Interviewer: This site mixes acidic side chains, basic ones and exposed hydrophobic groups, so an antibody has to cover greasy surface without stranding a charge. The target is a transposase InsH N-terminal domain-containing protein from Eubacteriales.

Target sequence: MYSIDNQLKIEDFIFPYGELNQNNRWVKLTKIIPWNKFEARYAQKFINNGRPLKPFRIVLGSLIIKQKLNYSDRDTVEAIAENPYLQYFIGLKEFQH

Starting antibody Fv: VH: EVQLVESGGGLVQPGGSLRLSCAASGFILSKATMSWVRQAPGKGLEWVSLIRPLRGRKYYADSVKGRFTISRDNSKNTLYLQMNSLRAEDTAVYYCARGEMIDGHLLAAVWGQGTLVTVSS VL: DIQMTQSPSSLSASVGDRVTITCQASQDRWLPTNWYQQKPGKAPKLLIYDASNLLTGVPSRFSGSGSGTDFTFTISSLQPEDIATYYCQQESFTSYTFGQGTKVEIK

This is the structural model for those sequences.
């Protein structure tokens, strides 16, 4: 099941190897971004198109990671796959392998 | 106990080739980010190359691109650096290092003792 | 490409002195900055990660601070065993970048 939460709190993130540090820079940045405000506008664009919506937090979050770190698309995807803080940042509820 | 032991350094002529080895123990090498960092005599640390875990994407400093190749043999738990077209400026102690993910930061926290490569005619 | 510039390149201080080393990134790519100690003839040892976090077992006289492009490493009371070269370093998914090093000596 595909599980994204724009208001995901760090204490609700499931990581099997321990707790995430609330002082991490990506955790702090997550709290600043008004994800729900932007997600509502994104969802409106795709109502009634018949296409699956890509969750806004994944789309915007991945773009922010790419731009902040000056990564290629491929490096961005691989970094997210390896880093639980980046997965939390893009709205995943639990660490994906 | 986690250990890294470099070997394969020596004297080589300009234009020559050399392969360095880094034997790893106490962890599975293919599950870690591994890197090479060098230090010319009397100079600072210079990153050379790294290899990502699992799928093994490889990255190189501009100064060695096209001449050096990082690789690993998972059955021997050993990291390699193949150095071709060697130049005098490649003379250095070469360290291997293991990256650890601590608080979402990739930290070179475990280092070998280094192996000396001298490129001289 | 990010360049890391340390200042000073060397210093001499007395036992008990406060020592301060600075490190400046050529641009802010929002990368973590770490600090390493290297004693003569030895491999580098990580002391501080992400500007201010001490690794377990590192003495409390070592500290770090900074953000953006400007970072500071401090030894609050220099000890004889702190003779070493200190490096700042920024890490990314694809590479490491080291400063040129600061050699610390006892007067």
């Amino acid at each position: 099941m595909y599980s994204i939460d724009n208001q995901l709190k760090i204490e609700d993130f499931i990581f099997p190897y321990g707790e995430l540090n609330q002082n991490n820079r990506w955790v702090k940045l997550t709290k600043i971004i008004p994800w729900n405000k932007f997600e509502a506008r994104y969802a409106q664009k795709f109502i009634n198109n018949g296409r699956p919506l890509k969750p806004f937090r994944i789309v915007l979050g991945s773009l922010i990671i790419k731009q902040k770190l000056n990564y290629s698309d491929r490096d961005t995807v691989e970094a997210i796959a390896e880093n639980p803080y980046l997965q939390y940042f893009i709205g995943l509820k639990e660490f994906q392998h | 106990e986690v250990q890294l032991v470099e070997s394969g350094g020596g004297l080589v002529q300009p234009g020559g080739s050399l392969r360095l080895s880094c034997a790893a123990s106490g962890f599975i090498l293919s599950k870690a980010t591994m890197s090479w960092v060098r230090q010319a005599p009397g100079k600072g640390l210079e990153w050379v190359s790294l290899i990502r875990p699992l799928r093994g994407r490889k990255y190189y400093a501009d100064s060695v691109k096209g001449r050096f190749t990082i690789s690993r043999d998972n059955s021997k738990n050993t990291l390699y650096l193949q150095m071709n077209s060697l130049r005098a400026e490649d003379t250095a102690v070469y360290y291997c290092a293991r990256g650890e993910m601590i608080d979402g930061h990739l930290l070179a926290a475990v280092w070998g003792q280094g192996t000396l490569v001298t490129v001289s005619s | 490409d990010i360049q890391m510039t340390q200042s000073p390149s060397s210093l001499s201080a007395s036992v008990g002195d406060r020592v301060t080393i600075t490190c400046q990134a050529s641009q802010d790519r929002w990368l973590p900055t770490n600090w390493y100690q290297q004693k003569p003839g030895k491999a580098p040892k990580l002391l501080i990660y992400d500007a201010s976090n001490l690794l377990t077992g590192v003495p409390s006289r070592f500290s770090g601070s900074g953000s953006g492009t400007d970072f500071t490493f401090t030894i609050s009371s220099l000890q004889p065993e702190d003779i070493a070269t200190y490096y700042c370093q920024q890490e990314s998914f694809t590479s490491y970048t080291f400063g040129q090093g600061t050699k610390v000596e006892i007067k």

How does it sit?

Designer: Heavy-chain CDR-H2 faces the target's acidic Asp75, Glu78 and Glu82, with light-chain Phe93 alongside. Light-chain Trp30 lies against target Arg25, Trp26, Leu29 and Lys68. Numbering is sequential along each chain. Every structure and outcome here is computed, with nothing measured at the bench.

Interviewer: What happens with heavy-chain Arg57Gly and Tyr59Leu?

Designer: The variant ranks about level with the start, which stays. Arg57 gives up salt bridges to target Asp75 and Glu78, and Tyr59 its hydrogen bond to Asp75. Removing the like charge beside target Arg74 may compensate.

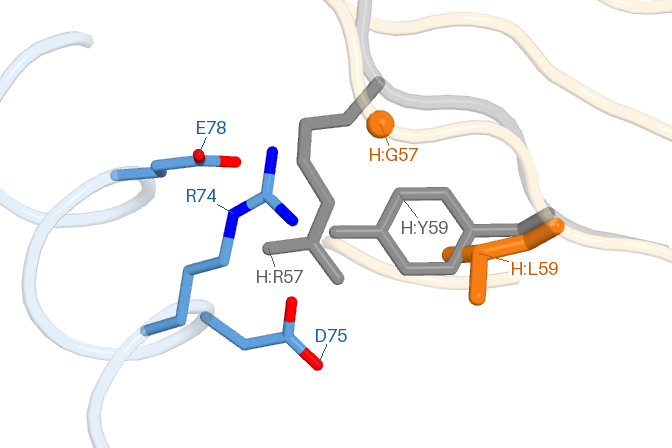
Heavy-chain Arg57Gly and Tyr59Leu by target Arg74, Asp75 and Glu78, with old side chains gray, new ones orange and target residues blue. These views use one predicted model apiece and draw its polar contacts as dashes; the description keeps to bonds found in a majority of the models.

Interviewer: And light-chain Trp30Glu with Pro32Glu, in CDR-L1?

Designer: The pair is predicted to weaken binding. Glu30 forms a salt bridge with target Lys68 but loses the ring's packing against Arg25, Trp26 and Leu29, while Glu32 only grazes Arg25. A charge seems a poor substitute for that broad contact.

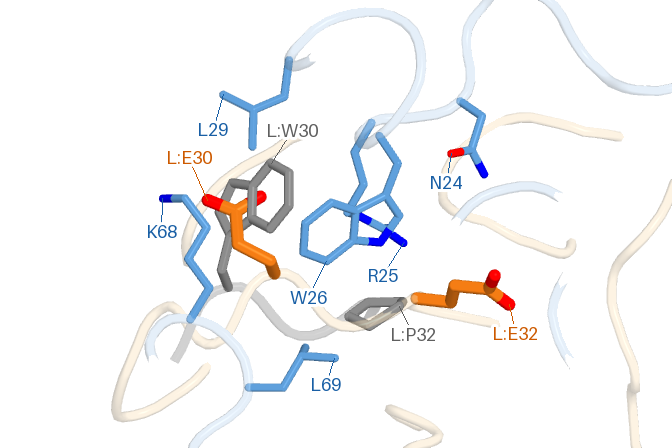
Light-chain Trp30Glu and Pro32Glu near target Arg25, Trp26, Leu29 and Lys68.

Interviewer: What about heavy-chain Pro53Arg with light-chain Phe93Leu?

Designer: This variant ranks better and becomes the best design so far. Leu93, in CDR-L3, keeps the backbone hydrogen bond to target Tyr71 and the packing on Tyr71, Asp75, Glu78 and Ala79, losing Glu82. Arg53 merely brushes Glu82, where proline packed. Its charge may suit the acidic surroundings, but the contacts don't explain the gain.

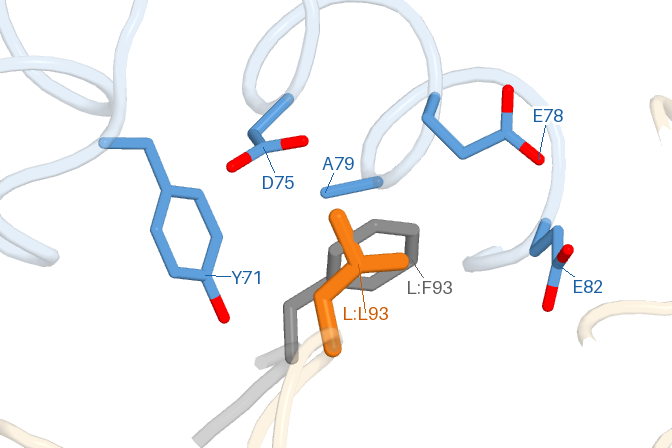
Light-chain Phe93Leu among target Tyr71, Asp75, Glu78, Ala79 and Glu82.

Interviewer: From there, heavy-chain Arg55Pro, Asp103Val and His105Phe?

Designer: They are inferior by the score. Pro55 replaces a salt bridge to target Glu78 with simple packing. In CDR-H3, Val103 rests on target Tyr85 without the former backbone hydrogen bond, and Phe105 hardly reaches it. The lost polar bonds may be the cost.

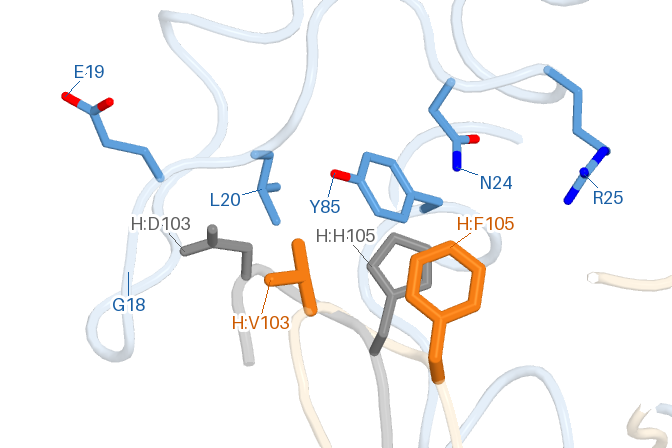
Heavy-chain Asp103Val and His105Phe near target Leu20, Asn24 and Tyr85.

Interviewer: How do heavy-chain Tyr59Trp and Met101Leu fare?

Designer: They rank worse. Tryptophan lacks the hydroxyl, and the hydrogen bond to target Asp75 goes. Leu101, like the methionine, only skims target Glu82, so it apparently offers little in return.

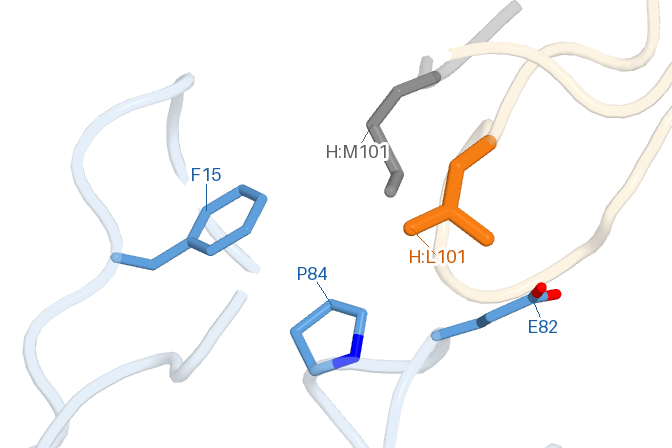
Heavy-chain Met101Leu near target Phe15, Glu82 and Pro84.

Interviewer: Take heavy-chain Leu54Ser with light-chain Leu31Trp and Leu93Val.

Designer: Predicted binding is essentially unchanged, so none is kept. Ser54 trades packing on target Ala81 and Glu82 for a hydrogen bond to Glu78. Trp31 reaches target Tyr71, and Val93 preserves leucine's contacts, suggesting that a smaller aliphatic side chain fits there too.

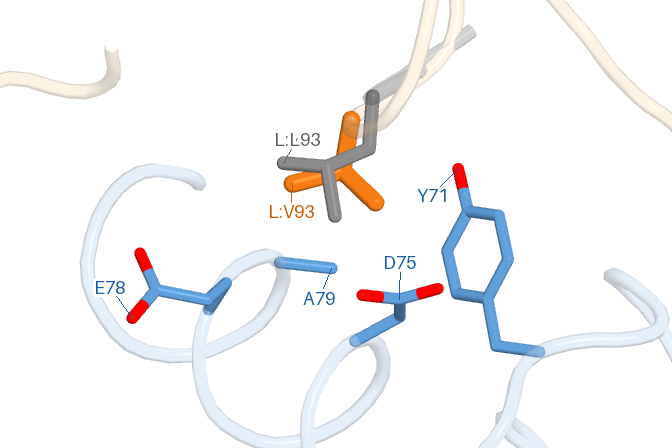
Light-chain Leu93Val beside target Tyr71, Asp75, Glu78 and Ala79.

Interviewer: What of heavy-chain Asp103Glu with light-chain Trp30Val?

Designer: That variant is far inferior by the score, and the prediction cannot place the antibody reliably. Asp103 had a backbone hydrogen bond to target Tyr85, and Trp30 covered the patch around target Trp26. Valine may be too short for that patch, but there are no dependable new contacts to check.

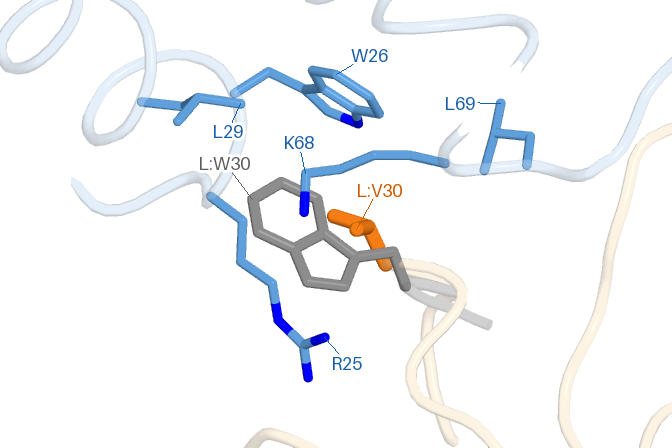
Light-chain Trp30Val with target Arg25, Trp26, Leu29 and Lys68.

Interviewer: Suppose heavy-chain Arg57Asn joins light-chain Arg29Tyr and Trp30Thr.

Designer: The combination ranks worse. Asn57 hydrogen-bonds to target Arg74 but drops the salt bridge to Asp75. Tyr29 loses arginine's hold on target Leu69 and Asn70. Thr30 makes hydrogen bonds involving target Arg25 and Lys68, which probably cannot repay the missing ring's packing.

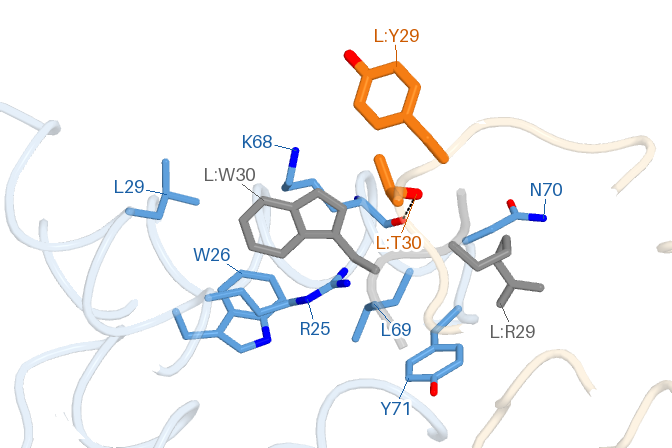
Light-chain Trp30Thr and Arg29Tyr near target Arg25, Trp26, Lys68, Leu69 and Asn70.

Interviewer: And heavy-chain Arg55Met with light-chain Trp30Ala?

Designer: Binding is predicted to weaken. Methionine cannot make the salt bridge to target Glu78, and Ala30 offers only a backbone hydrogen bond to target Arg25 in place of the packing. Either loss could be responsible.

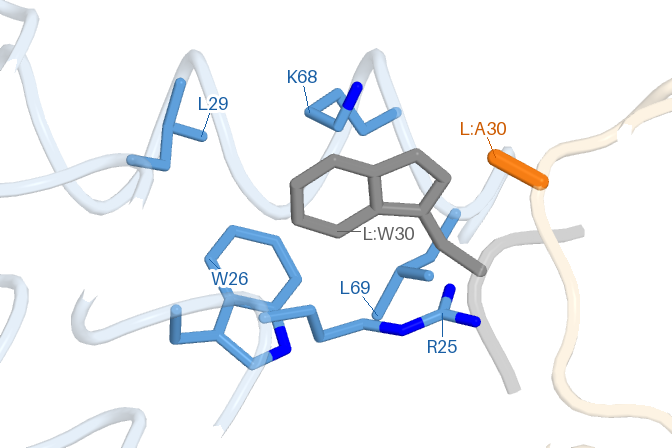
Light-chain Trp30Ala facing target Arg25, Trp26, Leu29 and Lys68.

Interviewer: Where do heavy-chain Asp103Leu and light-chain Leu93Pro land?

Designer: They rank far worse. Leu103 exchanges the backbone hydrogen bond to target Tyr85 for packing on Leu20. Pro93 loses its backbone bond to target Tyr71, plausibly because proline has no amide hydrogen, and also leaves Asp75 and Glu78.

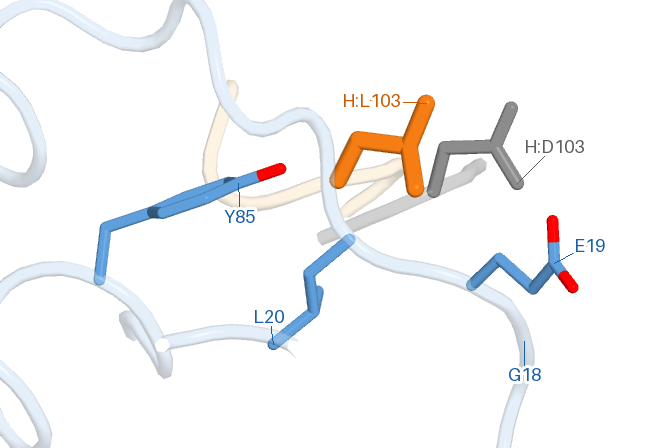
Heavy-chain Asp103Leu near target Leu20 and Tyr85.

Interviewer: How about heavy-chain Leu106Gln with light-chain Trp30Phe?

Designer: This variant is superior by the score and is now the best design so far. Phe30 packs on the same four target residues as tryptophan: Arg25, Trp26, Leu29 and Lys68. A flat ring can presumably cover both the hydrophobic residues and the carbon stems of the basic ones. Gln106 makes no lasting contact, where leucine grazed target Glu82. Light-chain Pro32 regains packing on Arg25, but neither change can be credited alone.

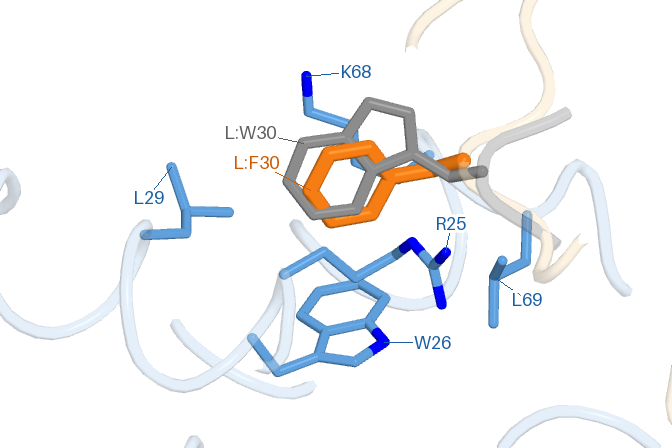
Light-chain Trp30Phe against target Arg25, Trp26, Leu29 and Lys68.

Interviewer: On that background, heavy-chain His105Trp and light-chain Ser92Phe?

Designer: They are predicted to weaken binding. Both positions stay on the fringe, Trp105 near target Trp26 and Asn83, Phe92 near Tyr71. Meanwhile heavy-chain Leu54 comes off target Ala81 and Glu82, so the added bulk may shift the antibody.

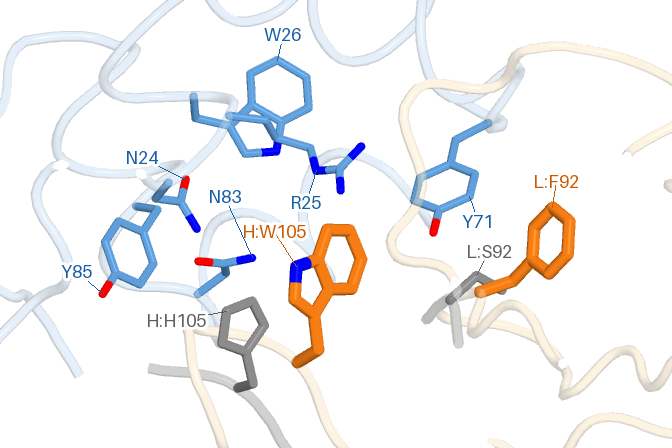
Heavy-chain His105Trp and light-chain Ser92Phe near target Trp26, Tyr71, Asn83 and Tyr85.

Interviewer: What about heavy-chain Leu107Gly with light-chain Pro32Ser and Thr94Lys?

Designer: The variant ranks better, and all three changes carry forward. Thr94 only packed on target Asp75, whereas Lys94 forms a salt bridge with it. Ser32 loosens contact with target Arg25, and position 107 has no steady contact before or after. Heavy-chain Arg53 and Leu54 gain hydrogen bonds to target Glu82, though Arg55 and Tyr59 lose their bonds to Glu78 and Asp75. The new charge pair is a plausible contributor, but it isn't isolated.

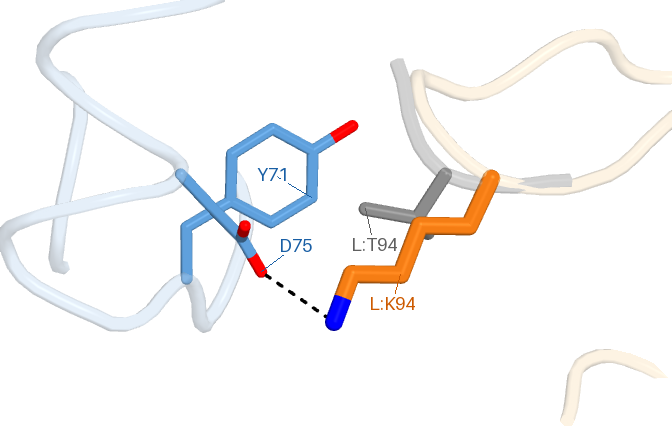
Light-chain Thr94Lys beside target Tyr71 and Asp75.

Interviewer: Then heavy-chain Arg53Lys with light-chain Lys94Pro?

Designer: That pair is predicted to weaken binding greatly. Lys53 keeps arginine's contacts with target Glu82, but Pro94 abandons the salt bridge to Asp75, and heavy-chain Leu54 loses part of its grip. Position 94 looks the likelier cause, through lost charge or a constrained backbone.

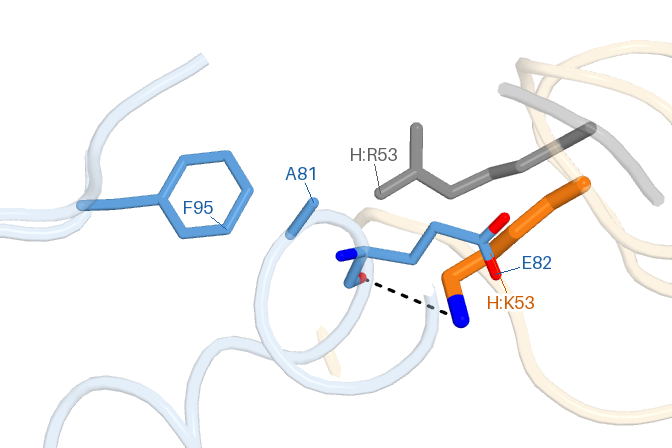
Heavy-chain Arg53Lys by target Ala81, Glu82 and Phe95.

Interviewer: And heavy-chain Leu54Lys with light-chain Leu31Gln?

Designer: They are inferior by the score. Lys54 gives up packing on target Ala81 and Glu82 and the backbone bond to Glu82, only brushing His97. Gln31 loses contacts that were already faint. Nearby acids apparently don't guarantee a lysine a partner.

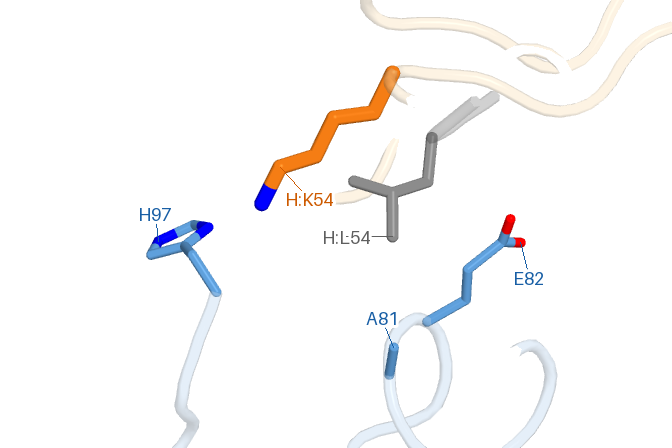
Heavy-chain Leu54Lys near target Ala81, Glu82 and His97.

Interviewer: Which design comes out best overall?

Designer: The one with heavy-chain Pro53Arg, Leu106Gln and Leu107Gly, and light-chain Trp30Phe, Pro32Ser, Phe93Leu and Thr94Lys. It ranks far better than the start, and its interface is predicted with confidence.

Final sequence: VH: EVQLVESGGGLVQPGGSLRLSCAASGFILSKATMSWVRQAPGKGLEWVSLIRRLRGRKYYADSVKGRFTISRDNSKNTLYLQMNSLRAEDTAVYYCARGEMIDGHQGAAVWGQGTLVTVSS VL: DIQMTQSPSSLSASVGDRVTITCQASQDRFLSTNWYQQKPGKAPKLLIYDASNLLTGVPSRFSGSGSGTDFTFTISSLQPEDIATYYCQQESLKSYTFGQGTKVEIK

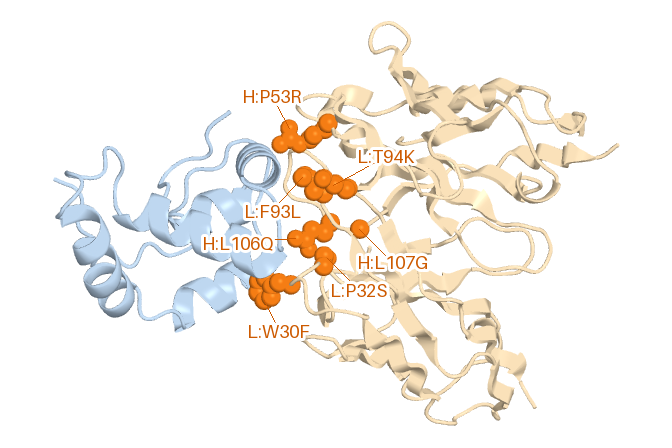
The whole final complex, with the target pale blue, the antibody pale orange and side chains that differ from the start as orange spheres.

Interviewer: So what does this target want from a binder?

Designer: The predictions favor an aromatic ring at light-chain 30, over target Arg25, Trp26, Leu29 and Lys68, with light-chain Asp50 pairing with Arg25. Light-chain 93 suits leucine or valine, with its backbone bonded to target Tyr71. The target's acids are met by light-chain Lys94 at Asp75, heavy-chain Arg52 and Arg53 at Glu82, and heavy-chain Arg57 and Tyr59 at Glu78, although that last pair seems replaceable in the starting design. Heavy-chain Leu54 adds packing on target Ala81 and Glu82.

They disfavor small or acidic residues at light-chain 30, proline at light-chain 93 or 94, extra bulk at the fringe, and replacing heavy-chain Asp103. Because the changes come in groups, each of these preferences is an inference.